# A three-helix minibinder on a DUF6683 family protein: changes at the interface, one at a time

The target was a DUF6683 family protein from *Brevundimonas diminuta*, possibly one domain of a longer chain. The binder was a 70-residue minibinder built from three helices.

Target sequence: MDARSVSVADFIERTAGREAAERTRSAFQSGDPIASWAGIVREDGLRTGDLADAMAAYWILNWIMANQGDNNRTQALAVRDQVRGVIGGSPAVARLGDAGRQEMAEVLMLNFLVQQATYVDAMQRGDQAMMRRLGDAAVARFRNEMGVDLRRLQLTDAGLVSAS

Starting binder sequence: MISKEKAAKWVDNFLEDVKKMAEDPEKAVEDMVDEYVDDDEDGDEERKKLRKMFIPLVYLMYLKLKRMLK

This is the structural model for those sequences.
Amino acid sequence: MDARSVSVADFIERTAGREAAERTRSAFQSGDPIASWAGIVREDGLRTGDLADAMAAYWILNWIMANQGDNNRTQALAVRDQVRGVIGGSPAVARLGDAGRQEMAEVLMLNFLVQQATYVDAMQRGDQAMMRRLGDAAVARFRNEMGVDLRRLQLTDAGLVSAS
Amino acid sequence: MISKEKAAKWVDNFLEDVKKMAEDPEKAVEDMVDEYVDDDEDGDEERKKLRKMFIPLVYLMYLKLKRMLK
């Protein structure tokens, strides 16, 4: 257990109580969530030290949930390249600095883990209602945050592009 | 289509949404659970399972967000 996970557990105890803090200690003793993310995306060639990689994984997961789809390595790296263009033009990202960009990347990785774990669990149980709710949530999320309909996009060797 | 303008808007909106999560991480956990689980009779066990999964991740996100926003 590293010092970071002890600090988080102490924080949770002050704000949410001992039972929540014990669950947090147990979760960190069982594994590092950033390492878990890295394992999930290793075949796609995405890396933990890169904001574009974290954003690409997050965009792809939401597209997968919206369309009950899948991706390959070429497609994942194409979306990463697509995202690098966005990062380069974003004043908000520029203001974060290197440390802030890494923290943003790790927040995206944790958001990915929440959504991915829920989706995989629903799929393994055959819970079609939950899979539809996760997909509808992804569509609503990207409609609100980006103004795009994930169900009108295709995941291609050139990245996420309009289906029509 | 994903234009540069729409993708930049996504970044701004994502950062605003995470700021709201940092204001109340307990509410963020419950909102995520509520988004994914029916309020049907069988939902209580699924809610409990999701809370156990989400709480440590959401609080870790909260600590990272406080660092990022400073």

In the modelled complex, helices 1 and 3 of the binder did most of the work. Near the start of helix 1, the binder's Trp10 sat among the target's Met55, Tyr58, Trp59, Leu108 and Phe142, with Glu145 and Met146 at the edge. Further along, the binder's Phe14 reached Met104, Val107 and Leu108 of the target. On helix 3, the binder's Leu60, Tyr62 and Leu63 covered a greasy patch that included the target's Val8, Phe11 and Phe28.

Charged pairs framed these oily contacts. The binder's Asp38 faced the target's Arg133, its Glu46 faced Arg125, its Lys49 faced Asp121, and its Lys64 faced Glu103 and Glu106.

Every structure and every outcome here was computed by a structure prediction model, and none has been tested in the laboratory. Each variant carried one change and was compared with the reference, meaning the best design up to that point.

1. The first variant put phenylalanine in place of Trp10, on helix 1. Against the starting design, it was predicted to win on binding, by a plain margin. Phe10 touched the same seven target residues as the tryptophan had, from Met55 to Met146, and the backbone pairing with the target's Glu145 remained. What went was the side chain's own hydrogen bond to Glu145. A likely reading is that this pocket wants an aromatic ring but does not need the larger one. The change was kept, and this variant became the reference.

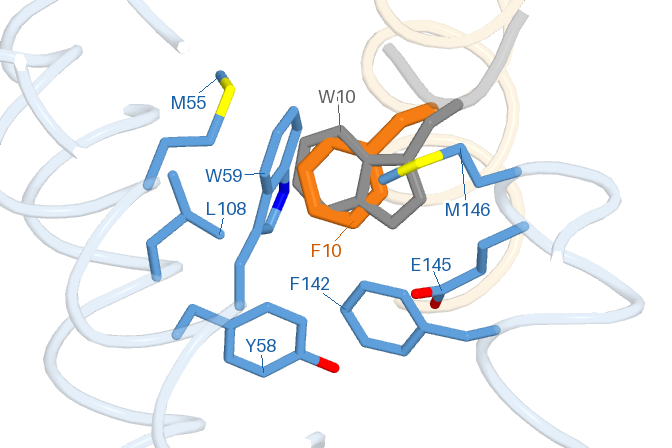
With the old side chain in gray, the new one in orange and the target in blue, phenylalanine in place of Trp10 is shown near Met55, Tyr58, Trp59, Leu108, Phe142, Glu145 and Met146. Dashes in these pictures mark polar contacts in a single prediction; some don't hold up in repeat predictions, and the text doesn't count them.

2. Next came asparagine in place of Phe14, one turn further along helix 1. On the target, this was a probable impairment, and a large one. In the reference, Phe14 lay against the target's Tyr58, Val107, Leu108, Asn111 and Glu145. Asn14 gave up all of that packing for a single hydrogen bond to Glu145. The probable reason is polarity: a small polar group replaced a greasy ring on a largely greasy surface. The reference stayed as it was.

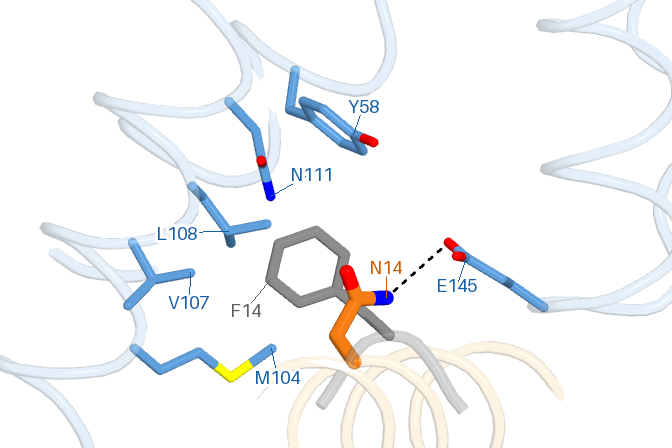
Asparagine in place of Phe14, with the target's Tyr58, Met104, Val107, Leu108, Asn111 and Glu145.

3. Consider aspartate in place of Glu35, on the short helix 2. Relative to the reference, the predicted affinity was neither raised nor lowered to any real extent. Glu35 had only brushed the target's Arg133 and Ala137. Asp35 made a hydrogen bond to Arg133 through its backbone. Both side chains carry a negative charge, which may be why the swap mattered so little. It was not carried forward.

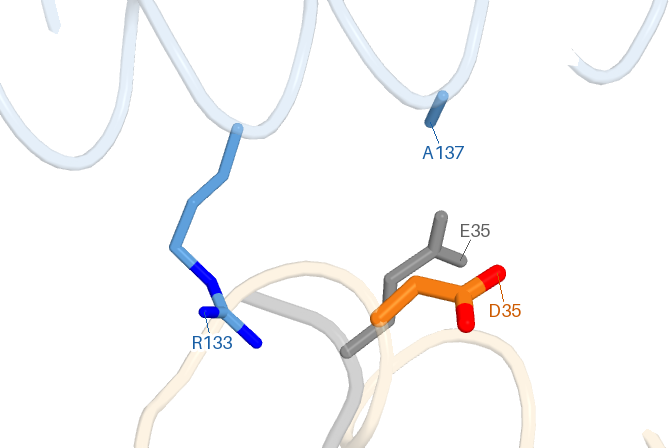
Aspartate in place of Glu35, with the target's Arg133 and Ala137.

4. The fourth variant placed isoleucine at Ala8, on helix 1. Its interface with the target was predicted to be less stable, by a plain margin. Ala8 had made only slight contact with the target's Ser90, while Ile8 pressed on Gly89. Nearby, the binder's Lys4 lost its contact with the target's Val86, and Phe10 lost Leu108. The added bulk may have disturbed neighbors that were already well placed. The reference kept its alanine.

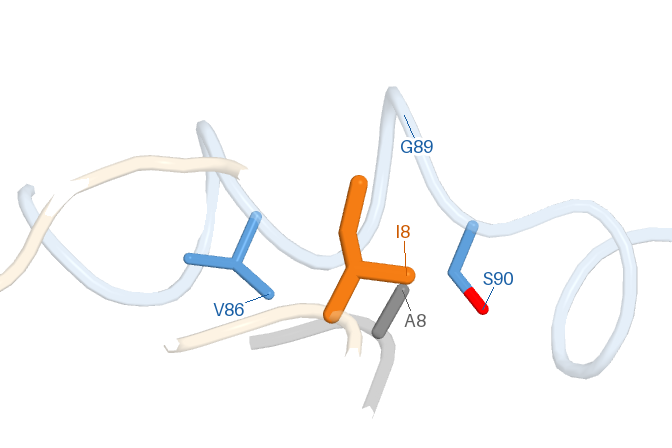
Isoleucine in place of Ala8, with the target's Val86, Gly89 and Ser90.

5. On helix 3, tyrosine took the place of Phe54. According to the prediction, this made the binder much better at holding the target. Phe54 had rested on the target's Val114. Tyr54 kept that contact and added a hydrogen bond to the target's Thr118. The two side chains differ only by a hydroxyl group, so the new bond is the likeliest source of the gain. The tyrosine was carried forward into a new reference.

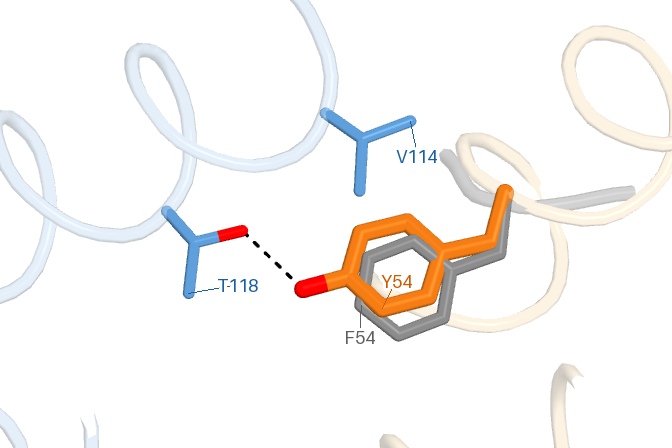
Tyrosine in place of Phe54, with the target's Val114 and Thr118.

6. Back on helix 1, arginine replaced Lys4. Against the reference, this variant was predicted to lose on binding, by a plain margin. Yet the local picture looked richer. Arg4 still touched the target's Val86, and its side chain added hydrogen bonds to the backbone of Gly85 and Gly88. Far away on helix 3, the binder's Lys64 lost some packing against the target's Glu103 and Val107. The contacts around position 4 do not explain the result. Lysine stayed.

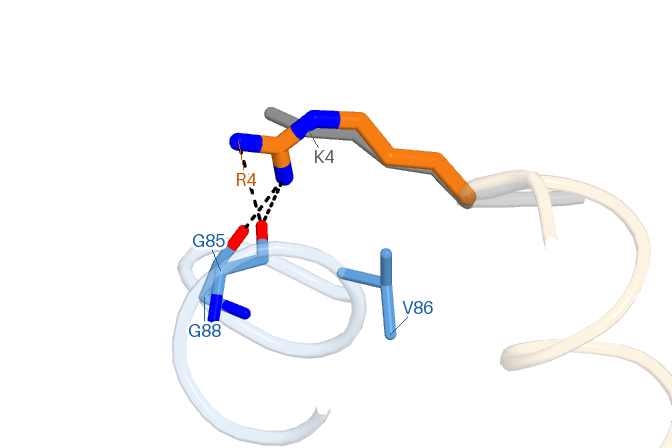
Arginine in place of Lys4, with the target's Gly85, Val86 and Gly88.

7. Leucine in place of Met21, toward the end of helix 1, was a probable impairment on the target, plain rather than large. Met21 had sat at the rim, in light contact with the target's Asn111, and Leu21 had no steady contact at all. Leucine's side chain is shorter, which may account for the lost touch, but so slight a contact is thin ground for explaining the outcome. The reference was unchanged.

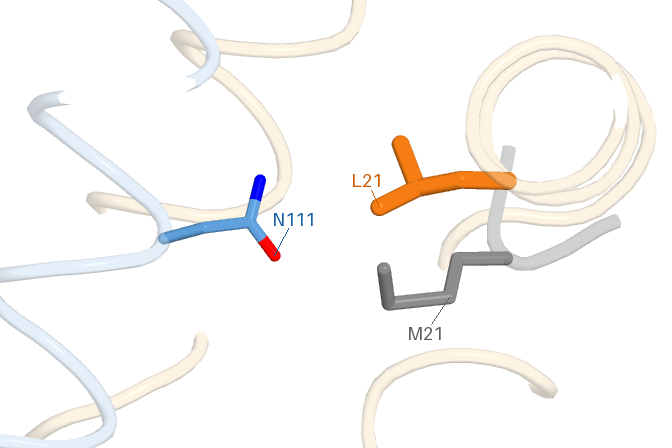
Leucine in place of Met21, with the target's Asn111.

8. Consider phenylalanine in place of Met61, in the middle of helix 3. Relative to the reference, the predicted affinity was lowered, and by a lot. Both side chains lay against the same target residues, Val107, Leu110 and Asn111, so no direct contact was lost. Phenylalanine is more rigid than methionine, and its ring may have fitted this spot less easily. Elsewhere the binder's Phe14 lost the target's Glu145, and Met53 lost Ala117. Methionine was retained.

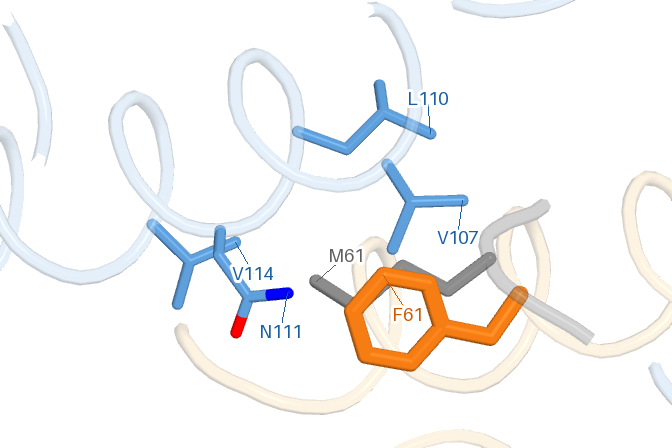
Phenylalanine in place of Met61, with the target's Val107, Leu110, Asn111 and Val114.

9. Near the end of helix 3, valine was tried in place of Met68. The interface was predicted to be less stable than the reference's, by a plain margin. Met68 had reached four target residues: Leu96, Gly100, Glu103 and Met104. Val68 kept Gly100 and Glu103 but no longer touched Leu96 or Met104. The simplest inference is that valine is too short to cover the same ground. The methionine was kept.

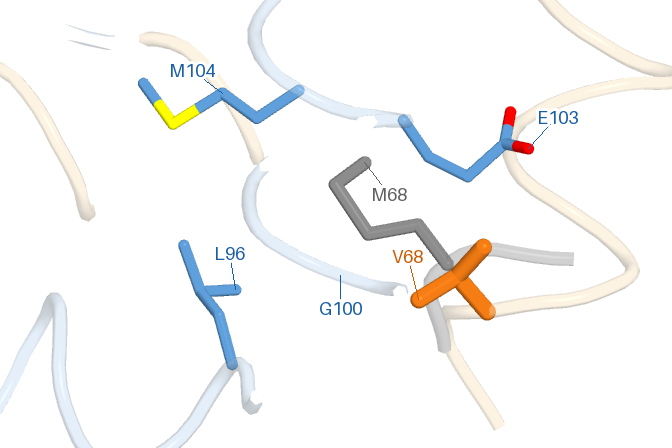
Valine in place of Met68, with the target's Leu96, Gly100, Glu103 and Met104.

10. Tyrosine then replaced Val37, in the loop after helix 2. According to the prediction, this made the binder much worse at holding the target. Valine and tyrosine alike made only glancing contact with the target's Met130 and Arg133. In the same model, the neighboring Asp38 of the binder lost its salt bridge to Arg133. That may have contributed, but the contacts of position 37 itself do not account for so large a drop. The variant was set aside.

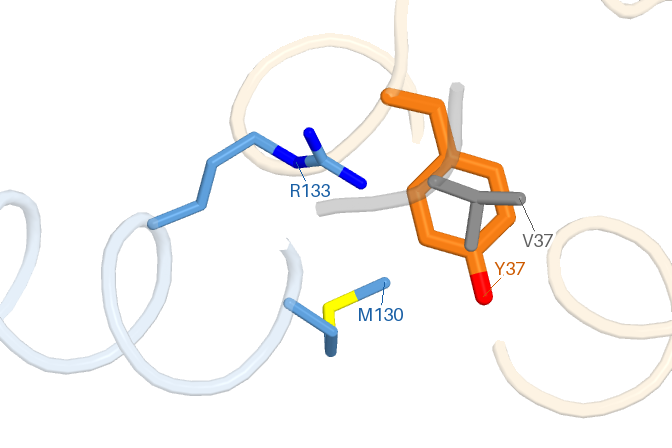
Tyrosine in place of Val37, with the target's Met130 and Arg133.

11. Position 10 was visited again, this time with valine in place of Phe10. Against the reference, the variant was predicted to lose on binding by a wide margin. Phe10 had filled the pocket between the target's Met55, Tyr58, Trp59, Leu108 and Phe142. With Val10, the model did not settle on a binding arrangement it could trust, so the new contacts cannot be read. Valine is smaller and has no ring, which probably left the pocket poorly filled. Phenylalanine remained.

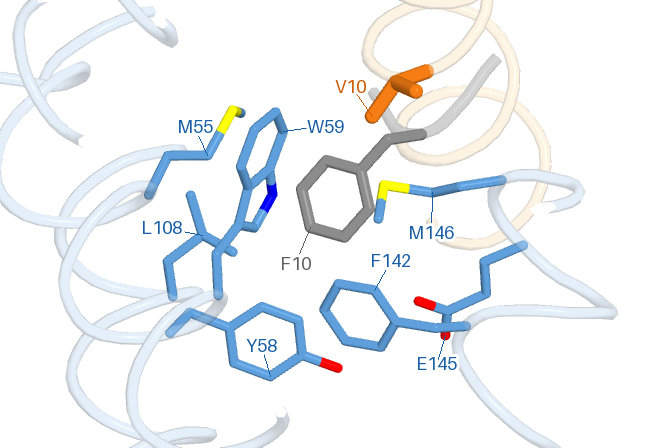
Valine in place of Phe10, with the target's Met55, Tyr58, Trp59, Leu108, Phe142, Glu145 and Met146.

12. Lysine in place of Asn13, on helix 1, was a probable impairment on the target, of plain size. The side chain of Asn13 had formed hydrogen bonds to the backbone of the target's Asn144 and Glu145, and it also rested on Glu145. Lys13 kept only the resting contact. A positive charge beside a glutamate sounds attractive, but it apparently did not make up for the lost hydrogen bonds. The reference kept its asparagine.

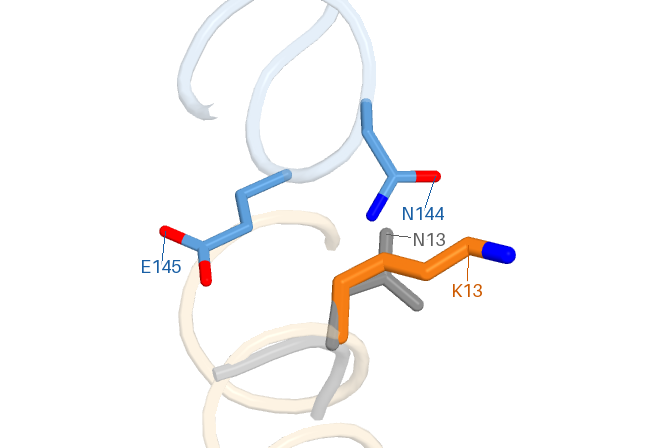
Lysine in place of Asn13, with the target's Asn144 and Glu145.

13. Consider leucine in place of Pro56, on helix 3. Relative to the reference, the predicted affinity was greatly lowered. Pro56 had touched the target's Thr24, Ala27 and Phe28, and Leu56 held on to Thr24 alone. The model also lost the hydrogen bond between the binder's Tyr54 and the target's Thr118, along with a contact from the binder's Tyr59 to Ala16. The losses probably contributed together, and the model cannot say which mattered most. Proline stayed.

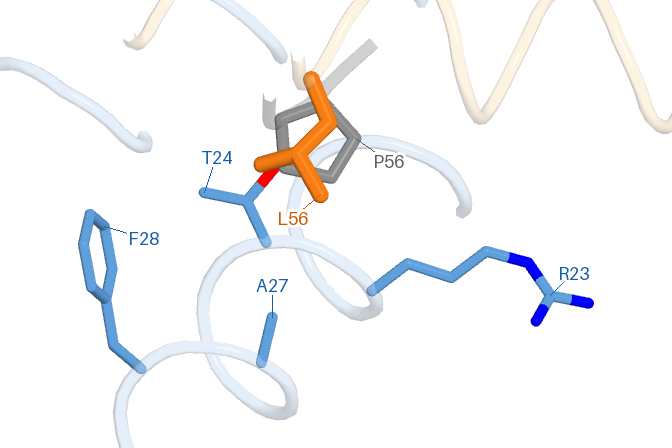
Leucine in place of Pro56, with the target's Arg23, Thr24, Ala27 and Phe28.

14. The loop position came up once more, with alanine in place of Val37. The interface was predicted to be far less stable than before. Valine had grazed the target's Met130 and Arg133, and alanine grazed only Arg133. Here the binder's Asp38 kept its salt bridge to Arg133, so losing that bridge cannot be the common cause of both results at this position. The contacts leave the size of the drop unexplained. The reference did not change.

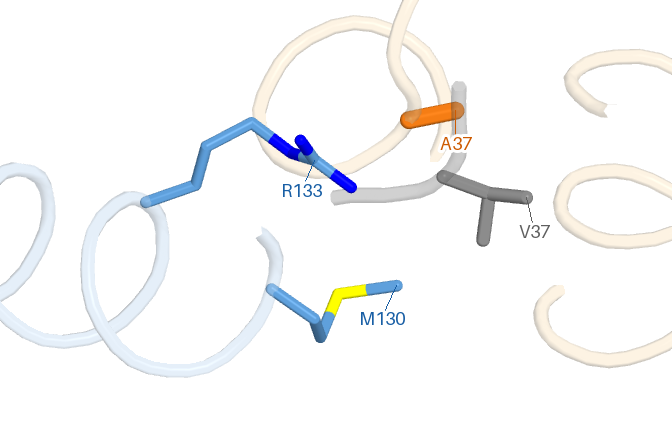
Alanine in place of Val37, with the target's Met130 and Arg133.

15. Asn13 was also replaced by phenylalanine. According to the prediction, this made the binder worse at holding the target, by a plain margin. Phe13 still lay against the target's Glu145, but the hydrogen bonds to the backbone of Asn144 and Glu145 were gone. A phenylalanine side chain cannot form such bonds, and their loss is the likely reason. The binder's neighboring Phe14 also lost contact with the target's Tyr58, Asn111 and Glu145. Asparagine was kept.

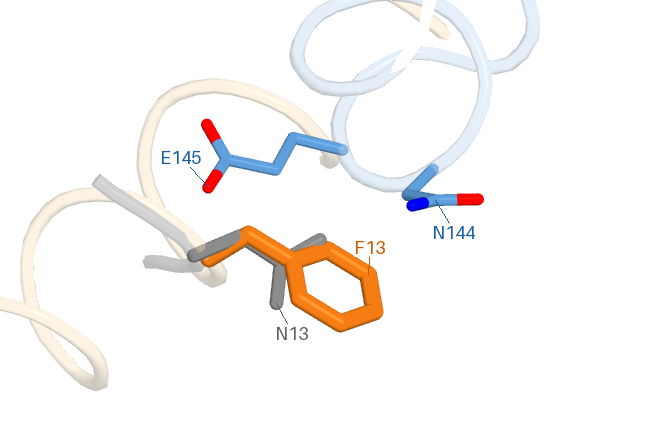
Phenylalanine in place of Asn13, with the target's Asn144 and Glu145.

16. On helix 1, isoleucine took the place of Leu15. Against the reference, this variant was predicted to win on binding, by a plain margin. Both side chains rested on the target's Met104. They are equally greasy and differ only in shape. At a distance, the binder's Leu50 gained the target's Thr118, while Lys64 lost Val107. These contacts give no clear reason for the gain. Isoleucine was carried forward, and the reference moved with it.

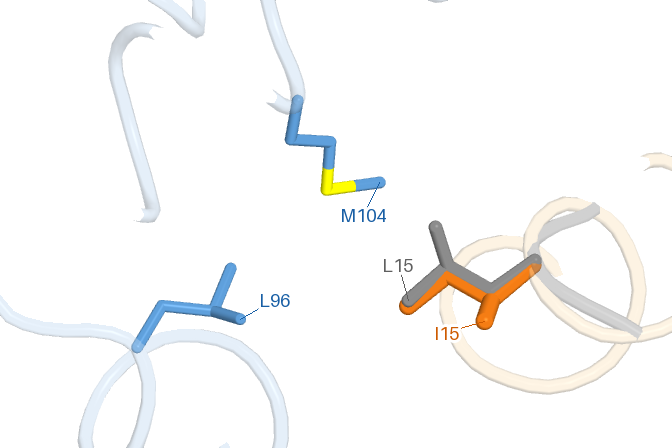
Isoleucine in place of Leu15, with the target's Leu96 and Met104.

17. Histidine in place of Glu35, on helix 2, was a probable impairment on the target, and a large one. Glu35 had made a hydrogen bond to the target's Arg133 through its backbone, and His35 was left with only a faint touch there. Losing a full negative charge beside an arginine may be part of the reason, which would fit with aspartate having been tolerated at the same position. Glutamate stayed.

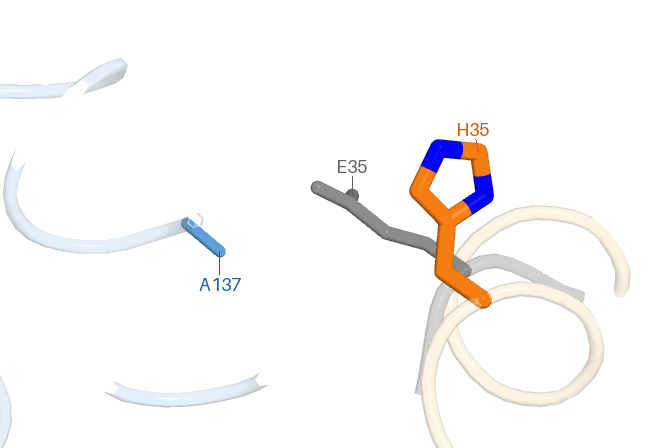
Histidine in place of Glu35, with the target's Ala137.

18. Consider tryptophan in place of Asp38, in the loop. Relative to the reference, the predicted affinity was lowered by a large amount. Asp38 had formed a salt bridge with the target's Arg133. Trp38 lay instead against Thr118 and Met130. The likely cause is the lost pairing of opposite charges, which the new packing did not repay. The binder's Asp17 also lost its hydrogen bond to the target's Asn144. The aspartate was kept.

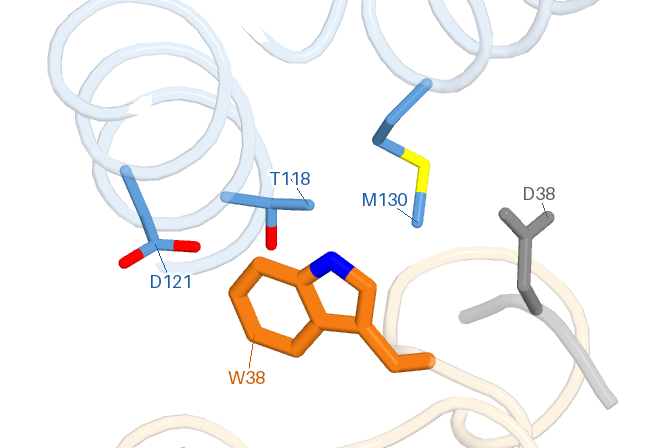
Tryptophan in place of Asp38, with the old binder laid onto the new pose and the target's Thr118, Asp121 and Met130 drawn.

19. The last variant put tyrosine in place of Leu57, on helix 3. Its interface was predicted to be far less stable than the reference's. Leu57 had sat against the target's Pro33 and Val114. Tyr57 kept Val114, lost Pro33, and spread over Phe28, Leu110 and Leu113. More contacts did not mean a better prediction. A bulkier side chain with a polar hydroxyl may suit this greasy spot poorly. The reference stood.

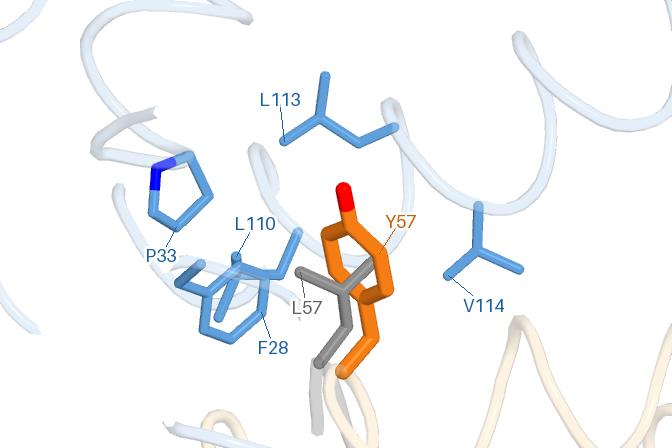
Tyrosine in place of Leu57, with the target's Phe28, Pro33, Leu110, Leu113 and Val114.

The best design overall was therefore the variant from the sixteenth comparison. It carried Phe10, Ile15 and Tyr54, and it was predicted to bind far better than the starting design.

Final binder sequence: MISKEKAAKFVDNFIEDVKKMAEDPEKAVEDMVDEYVDDDEDGDEERKKLRKMYIPLVYLMYLKLKRMLK

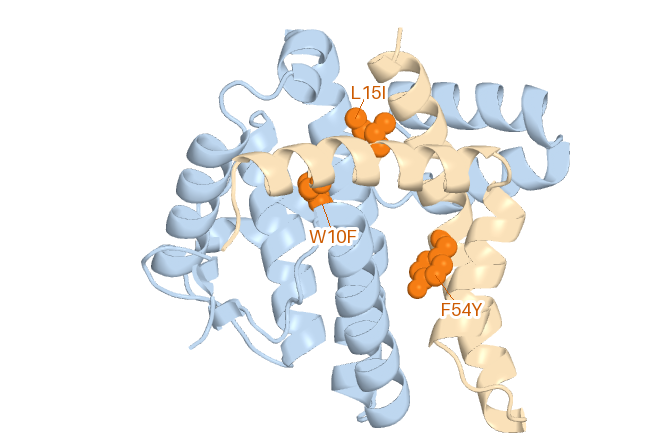
The whole final complex, with the target in pale blue, the binder in pale orange and the side chains that differ from the start as orange spheres.

What, then, does this target want from a binder? On helix 1, the predictions favor an aromatic side chain at position 10, in the pocket formed by the target's Met55, Tyr58, Trp59, Leu108 and Phe142. Phenylalanine did better there than tryptophan, and valine did much worse. Position 14 favors a greasy ring over asparagine. Position 13 favors asparagine, whose side chain can bond to the target's backbone at Asn144 and Glu145; neither lysine nor phenylalanine kept those bonds. Position 15 favors isoleucine over leucine, for reasons the contacts do not show. Position 8 is better left small.

On helix 3, position 54 favors tyrosine, which combines packing on Val114 with a hydrogen bond to Thr118. Around it, the predictions favor keeping Pro56, Leu57, Met61 and Met68, although each was tested against only one alternative.

Near the target's Arg133, they favor acidic residues: aspartate at position 38, and either glutamate or aspartate at position 35. Val37 is best left alone, since both a larger and a smaller side chain did much worse there, without a clear reason.

The things to avoid are polar groups in greasy pockets, lost charge pairs, and extra bulk where the fit is already close. A longer list of contacts is not a safe guide either: Arg4 and Tyr57 both gained contacts and were still predicted to bind less well.